# Mutations at the interface between an antibody Fv and SdhE

Target, the FAD assembly factor SdhE from Alphaproteobacteria: MTLDHMRLPGNRQAGGKMEEHEERLRKLRMRSWRRGIKEMDLILGPFSDSEIEAMSPADLDLYEVLLNENDQDLYPWITARFSGNHPGPEQFSALLDRVADFARDRLAKKN

Starting antibody Fv: VH: EVQLQQSGPELVKPGASVKISCKASGYTFTKLKMNWMKQSPEKSLEWIGEIKPSTGSTTDNQKFKAKATLTVDKSSSTAYMQLKSLTSEDSAVYYCARDGLKYWGQGTSVTVSS VL: DIVLTQSPASLAVSLGQRATISCRASESVAWGDVNLLQWYQQKPGQPPKVLIYAGSNLASGVPARFSGSGSGTDFSLNIHPVEEDDIAMYFCQQDLLWPYTFGGGTKLEIK

Co-folded model of the target and the binder:
């Protein structure tokens, strides 16, 4: 993604590509927080808030594809990783590992 | 086949340091955390801490924070644990285990003799 | 720290009968419907081997005569029928919160 020179609020023309990217991130965060299972909100929501801004374009594309999976599949794929099992499609394996690791650290810290 | 191969037994004097290695194979070393455990004859298993090989970031059991230092060498797919200022209470078998504690190394016996 | 209390400390069971080992946690080890509680078998001179993960899931390659049950704070490992090969130490372990902790162990013998 190419960034234009950033502008201050009130200048619509120079911010087109930056605004498009930020809008994509906002939509992905919304999809991450609005799941069919509340536990999936708590897994994907915080991950998206923390991790997706820094993703490469390829990783962000893969994340978007992952979000198309239903929670009945995602939930066991992710939670099985809490116990050292790595189910799910190979194309998602590294991403699921990263999501599960983030969730585990966040949960394990909670006092 | 996932394998975790640990370094051999150590006989050391009080006050010395020892560095235990754990070489991983059968999976991508940088993708998964490595854990370390202590098992002494008179105690249950104790979790020492974990390290993320990709970043070197650690989370340590506070009980062992001053005793144990966890590191990795990504190029050799090897995790290390250094134990310092050894006393007889550090005599134990030490294990590495992959994330989720599903795959364990064979153990490294450390004996601290006065 | 979450304290795991196993009982009994030692158990003698006739071949072919049922062995039941209890693990009680000082606070819940559940997140949603996932119980972050494992059972391990350890024979002399060997590392622990996982039998049950996430409270009730049988690990790959483990015989079906092993089973786990319970939730929250109270868990059981059942072995039925008990065989000679089952002489070992058994440990429960939680990985919900740092530091991860283990039960004190139960020695199983054949009488």

The site comprised helical target residues around Glu39–Ile43, Tyr75–Ser83 and Arg104–Lys109, together with the loop residues Gly84, Asn85 and Lys110. Initially, the light chain (LC) covered the hydrophobic part, while Lys33 and Lys52 of the heavy chain (HC) formed salt bridges with target Asp101 and Asp105. Numbering is sequential along each chain, not by an antibody scheme.

All structures and binding changes were predicted by computer, with none measured experimentally. Each candidate was made from the running best and compared with it.

## CDR-H3 and CDR-L1

HC G100T, in CDR-H3, sharply decreased predicted affinity. Gly100 had only grazed target Phe82, Ser83 and Gly84, and the threonine candidate could not be placed reliably on the target. No contacts were therefore available to explain the loss, and the starting design was kept.

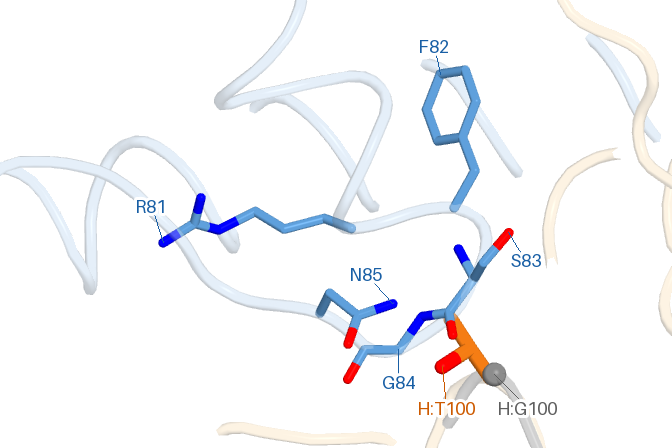
HC G100T, laid onto the earlier design's pose beside target Phe82, Ser83 and Gly84, with the old side chain gray, the new one orange and target residues blue. Each close-up shows one of several predicted models, with close polar atoms joined by dashes; the description keeps to bonds found in a majority of the models.

LC W31F, in CDR-L1, improved predicted binding and gave a new running best. Trp31 had packed against target Glu39, Leu42, Ile43, Phe82 and Leu107. Phenylalanine kept most of this packing and added a backbone hydrogen bond to Tyr75, while LC Tyr100 gained a hydrogen bond to target Arg104. The smaller ring may have settled more easily into this largely hydrophobic patch.

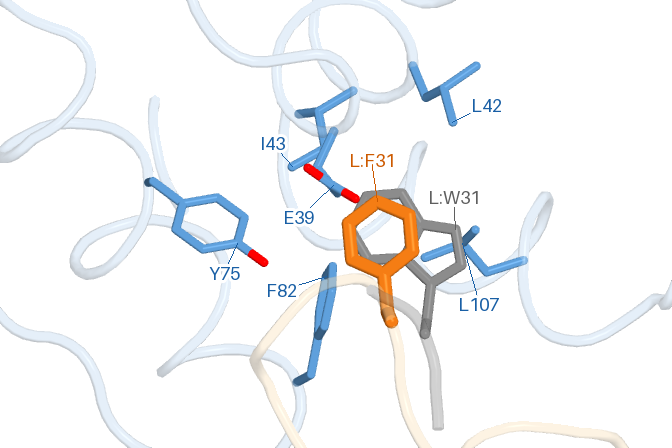
LC W31F among target Glu39, Leu42, Ile43, Tyr75, Phe82 and Leu107.

With LC D33T, in the same loop, predicted binding was essentially unchanged. The hydrogen bond from Asp33 to target Tyr75 gave way to a backbone one, and LC Phe31 gained contact with target Thr79. The negative charge appeared dispensable, but the mutation was not carried forward.

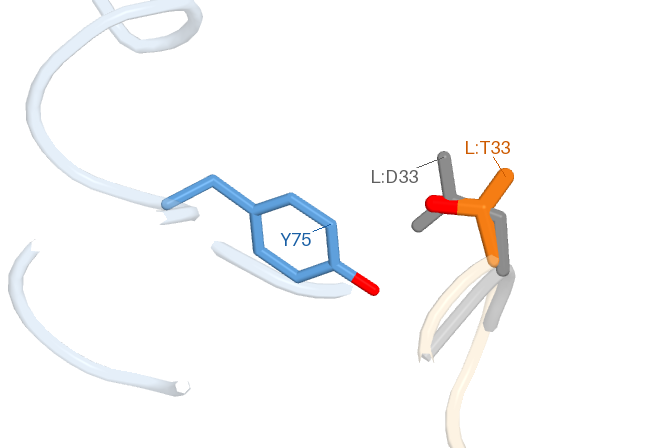
LC D33T beside target Tyr75.

## CDR-L3 and the target's C-terminal end

LC L97R increased predicted affinity and joined W31F in the running best. Leu97 had rested against target Ala108 and Lys110. Arginine still packed against Lys110 and also hydrogen-bonded to the backbone of Leu107, plausibly because its long side chain can reach the exposed carbonyls at a helix end. HC Lys102 gained a hydrogen bond to the target Ser83 backbone, although LC Val34, Tyr53 and Tyr100 lost contacts.

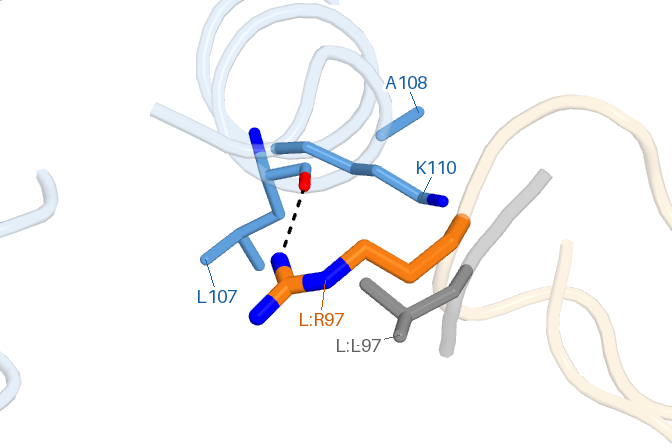
LC L97R near target Leu107, Ala108 and Lys110.

Reversing that charge with LC R97D was computed to be strongly unfavorable, so arginine stayed. Aspartate packed against target Ala108 and Lys110 and formed a salt bridge with the lysine, but the bond to the Leu107 backbone disappeared, as did that from HC Lys102 to Ser83. Donating a hydrogen bond to the helix end seemed to matter more than pairing with an exposed lysine.

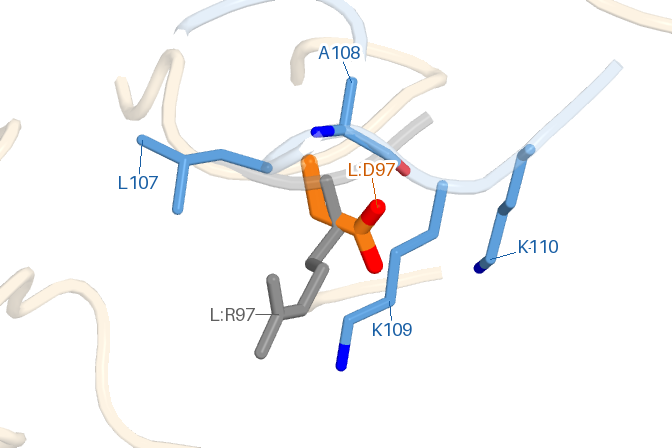
LC R97D beside target Leu107, Ala108, Lys109 and Lys110.

## The edge of CDR-L1 and the polar contacts

LC G32T/D95S reduced predicted binding and was dropped. In CDR-L1, Gly32 had made little contact with target Glu39 and Tyr75, whereas threonine packed against the first and hydrogen-bonded to the second. However, LC Phe31 lost its own contact with Glu39. In CDR-L3, Ser95 kept the backbone hydrogen bond to target Arg104 but could not replace the aspartate's salt bridge. Either mutation could have been responsible.

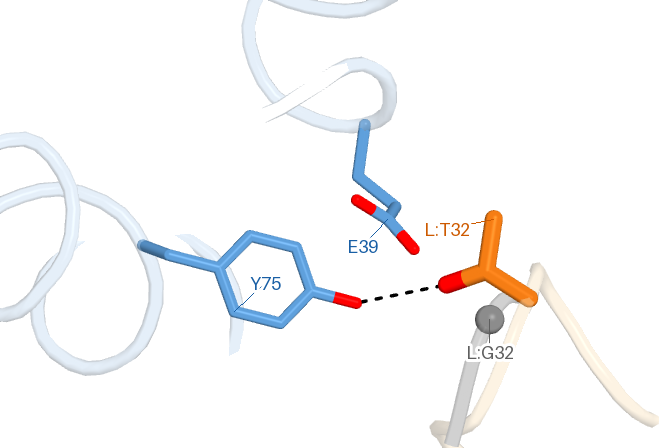
LC G32T beside target Glu39 and Tyr75.

The modelled interface deteriorated greatly with LC G32L/Y53M, which was also discarded. Leu32 packed against target Glu39, Ile43 and Tyr75, while LC Phe31 lost Glu39 and Leu42, suggesting that the two neighbors competed for space. At framework position 53, methionine retained the tyrosine's packing against target Ser83 but not its hydrogen bond to Asn85. The two effects could not be separated.

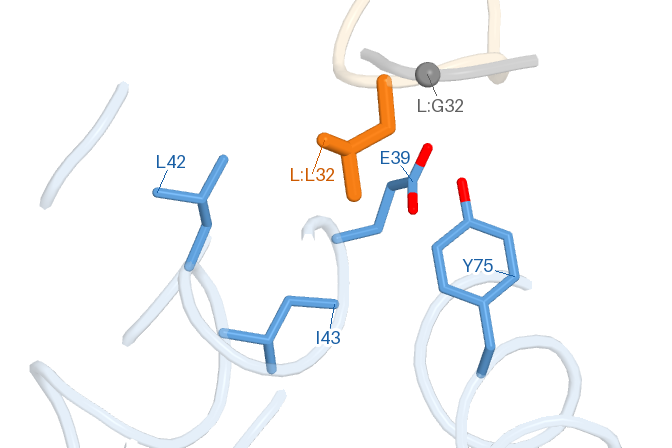
LC G32L among target Glu39, Leu42, Ile43 and Tyr75.

HC K52R with LC G32E produced a large drop in predicted affinity, leaving the running best in place. Lys52, in CDR-H2, had formed salt bridges with target Asp101 and Asp105, and LC Gly32 had lain near target Glu39. Arginine preserves the charge, whereas the new glutamate might repel Glu39, but the model found no dependable arrangement in which to test this idea.

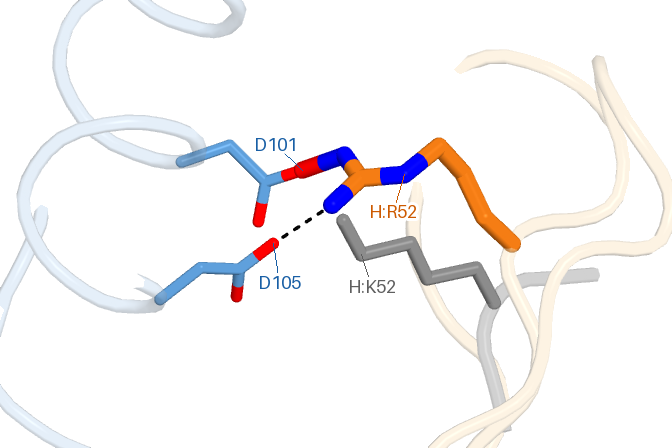
HC K52R with target Asp101 and Asp105.

For HC L32I with LC Y53L, predicted binding was reduced, and neither mutation was kept. In CDR-H1, a marginal contact between Leu32 and target His86 vanished with isoleucine. LC Leu53 hardly reached target Ser83 and had no hydroxyl to offer Asn85. That looked like the greater loss, although the pairing prevented a firm attribution.

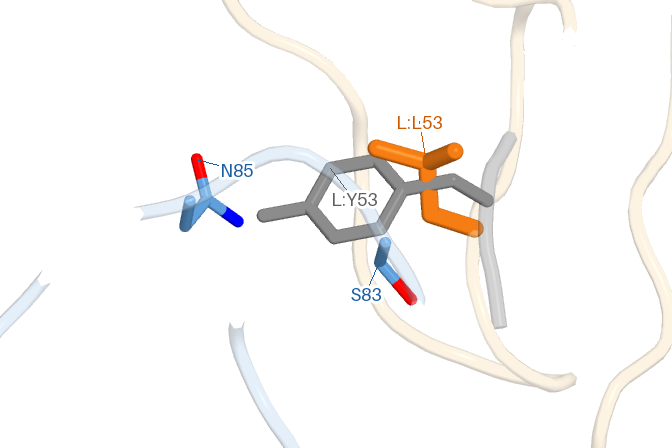
LC Y53L near target Ser83 and Asn85.

## The hydrophobic patch

LC L96F, in CDR-L3, was computed to be neutral and was not adopted. Leu96 had lightly touched target Arg104, Leu107 and Ala108, while phenylalanine packed against Leu107. The position evidently had room for a ring, but filling it brought no clear benefit.

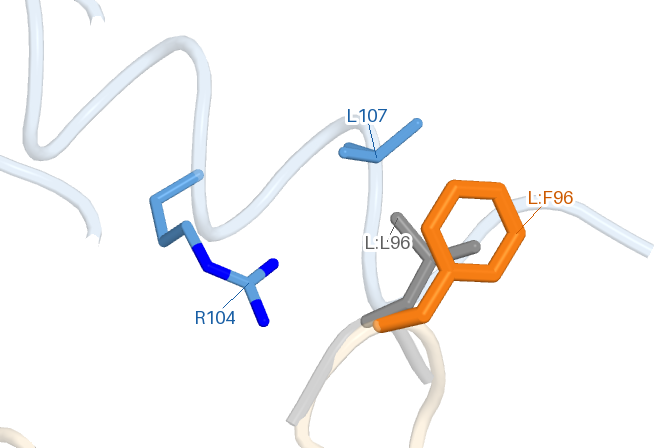
LC L96F beside target Arg104 and Leu107.

Predicted affinity decreased with LC L36N, so this CDR-L1 leucine was retained. It had packed against target Phe82, which asparagine scarcely reached. A polar amide was probably a poor substitute for a hydrocarbon side chain against that aromatic ring.

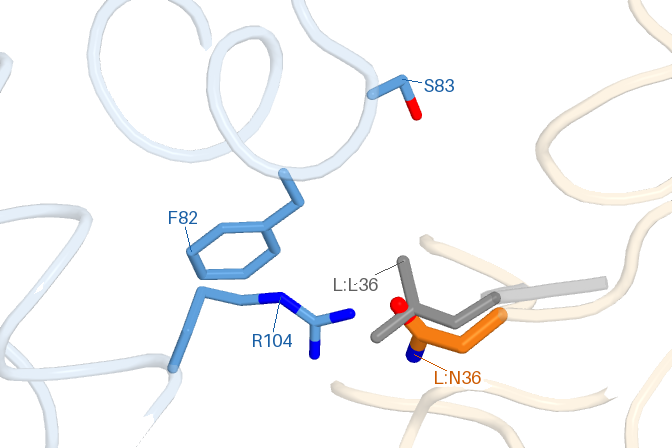
LC L36N near target Phe82, Ser83 and Arg104.

LC F31L was highly unfavorable in the calculation and was rejected. Phe31 had been contacting target Glu39, Leu42, Ile43, Phe82 and Leu107, but the leucine candidate yielded no trustworthy binding geometry. Since both tryptophan and phenylalanine had occupied this patch, it likely needed a broad aromatic face as well as hydrophobicity.

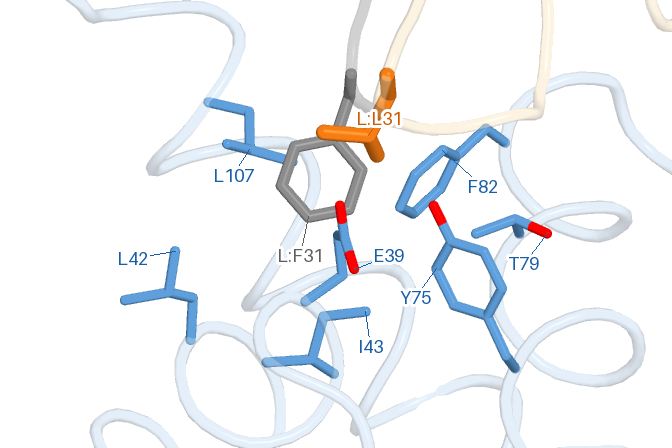
LC F31L with target Glu39, Leu42, Ile43, Phe82 and Leu107.

## The surfaces around target Ser83 and Ala108

With LC A54N, in CDR-L2, the modelled interface deteriorated, and alanine was kept. Where alanine had just brushed target Ser83, asparagine hydrogen-bonded to it and to the Thr79 backbone. HC Asp99 gained a salt bridge with target Arg104 but also approached the like-charged Asp101. Meanwhile, HC Lys102 lost its bond to the Ser83 backbone, LC Phe31 left Phe82, and LC Asp95 lost its backbone bond to Arg104. The larger side chain may have shifted the binder at the expense of existing contacts.

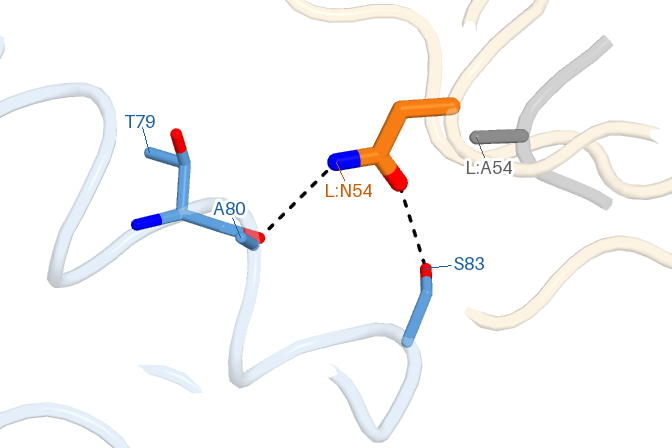
LC A54N beside target Thr79, Ala80 and Ser83.

LC Y53H lowered predicted affinity and was set aside. Histidine still packed against target Ser83 but lacked the tyrosine's hydrogen bond to Asn85. The contacts of HC Lys102 with the Ser83 backbone and LC Phe31 with Phe82 were also lost. Methionine and leucine had missed Asn85 too, suggesting that the reach of the tyrosine hydroxyl mattered.

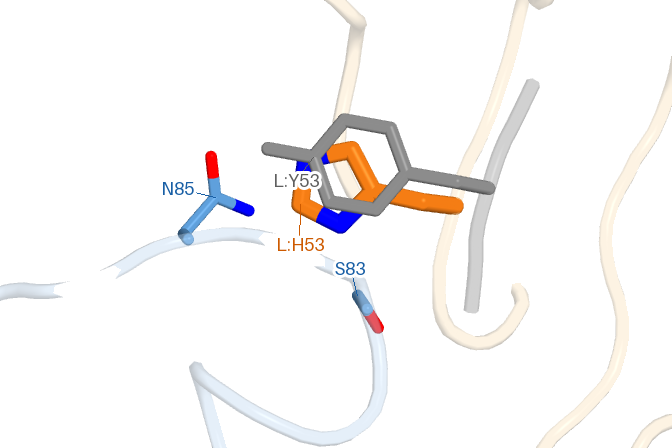
LC Y53H near target Ser83 and Asn85.

HC G100T with LC W98Y improved predicted binding, and both mutations were carried forward. HC Gly100 had no stable target contact, whereas threonine packed against Ser83 and hydrogen-bonded to its backbone. In CDR-L3, Tyr98 kept the tryptophan's backbone bond with target Ala108 and its packing against Ala108 and Lys109, but not Asp105. HC Asp99 gained a salt bridge with target Arg104, while HC Lys33 and Lys52 lost theirs with Asp101. Neither mutation could be credited individually. Because G100T alone had been strongly unfavorable in the starting design, its effect probably depended on the accompanying LC mutations.

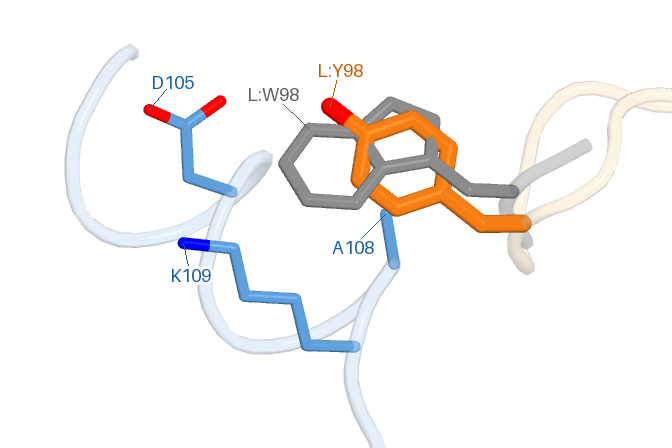
LC W98Y beside target Asp105, Ala108 and Lys109.

## What the predictions favored

The best design overall carried HC G100T and LC W31F/L97R/W98Y. Its predicted binding was far better than that of the starting Fv, and its interface was modelled with confidence.

Its sequence was: VH: EVQLQQSGPELVKPGASVKISCKASGYTFTKLKMNWMKQSPEKSLEWIGEIKPSTGSTTDNQKFKAKATLTVDKSSSTAYMQLKSLTSEDSAVYYCARDTLKYWGQGTSVTVSS VL: DIVLTQSPASLAVSLGQRATISCRASESVAFGDVNLLQWYQQKPGQPPKVLIYAGSNLASGVPARFSGSGSGTDFSLNIHPVEEDDIAMYFCQQDLRYPYTFGGGTKLEIK

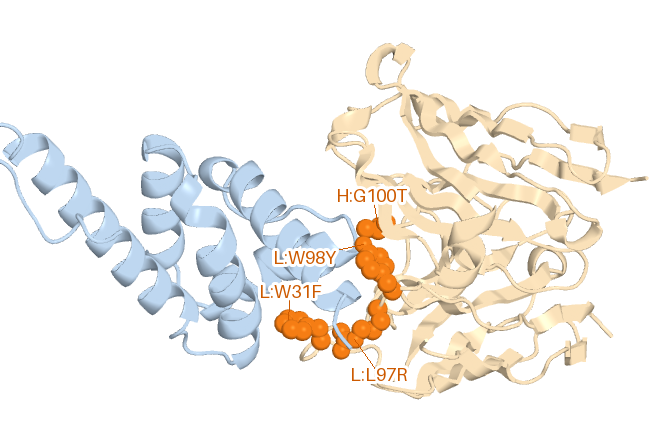
The whole final complex, with the target pale blue, the binder pale orange and side chains that differ from the start as orange spheres.

The predictions favored an aromatic ring at LC 31, preferably phenylalanine, against target Leu42, Ile43 and Leu107, with a hydrophobic leucine at LC 36 against Phe82. They also favored tyrosine at LC 53, spanning target Ser83 and Asn85, and arginine at LC 97, bonding to the backbone at the helix end. HC Thr100 and LC Tyr98 were supported only as a pair. Salt bridges from HC Lys33 and Lys52 to target Asp105, and from LC Asp95 and HC Asp99 to Arg104, completed the interface, although their individual contributions were not isolated.

LC 33 and 96 each tolerated the substitution tried. The changes to avoid, according to the predictions, were leucine at LC 31, a negative charge at LC 97, asparagine at LC 36 or 54, and loss of the tyrosine at LC 53. Keeping glycine at LC 32 also appeared safer, since every candidate that enlarged it fared worse, though always alongside another mutation.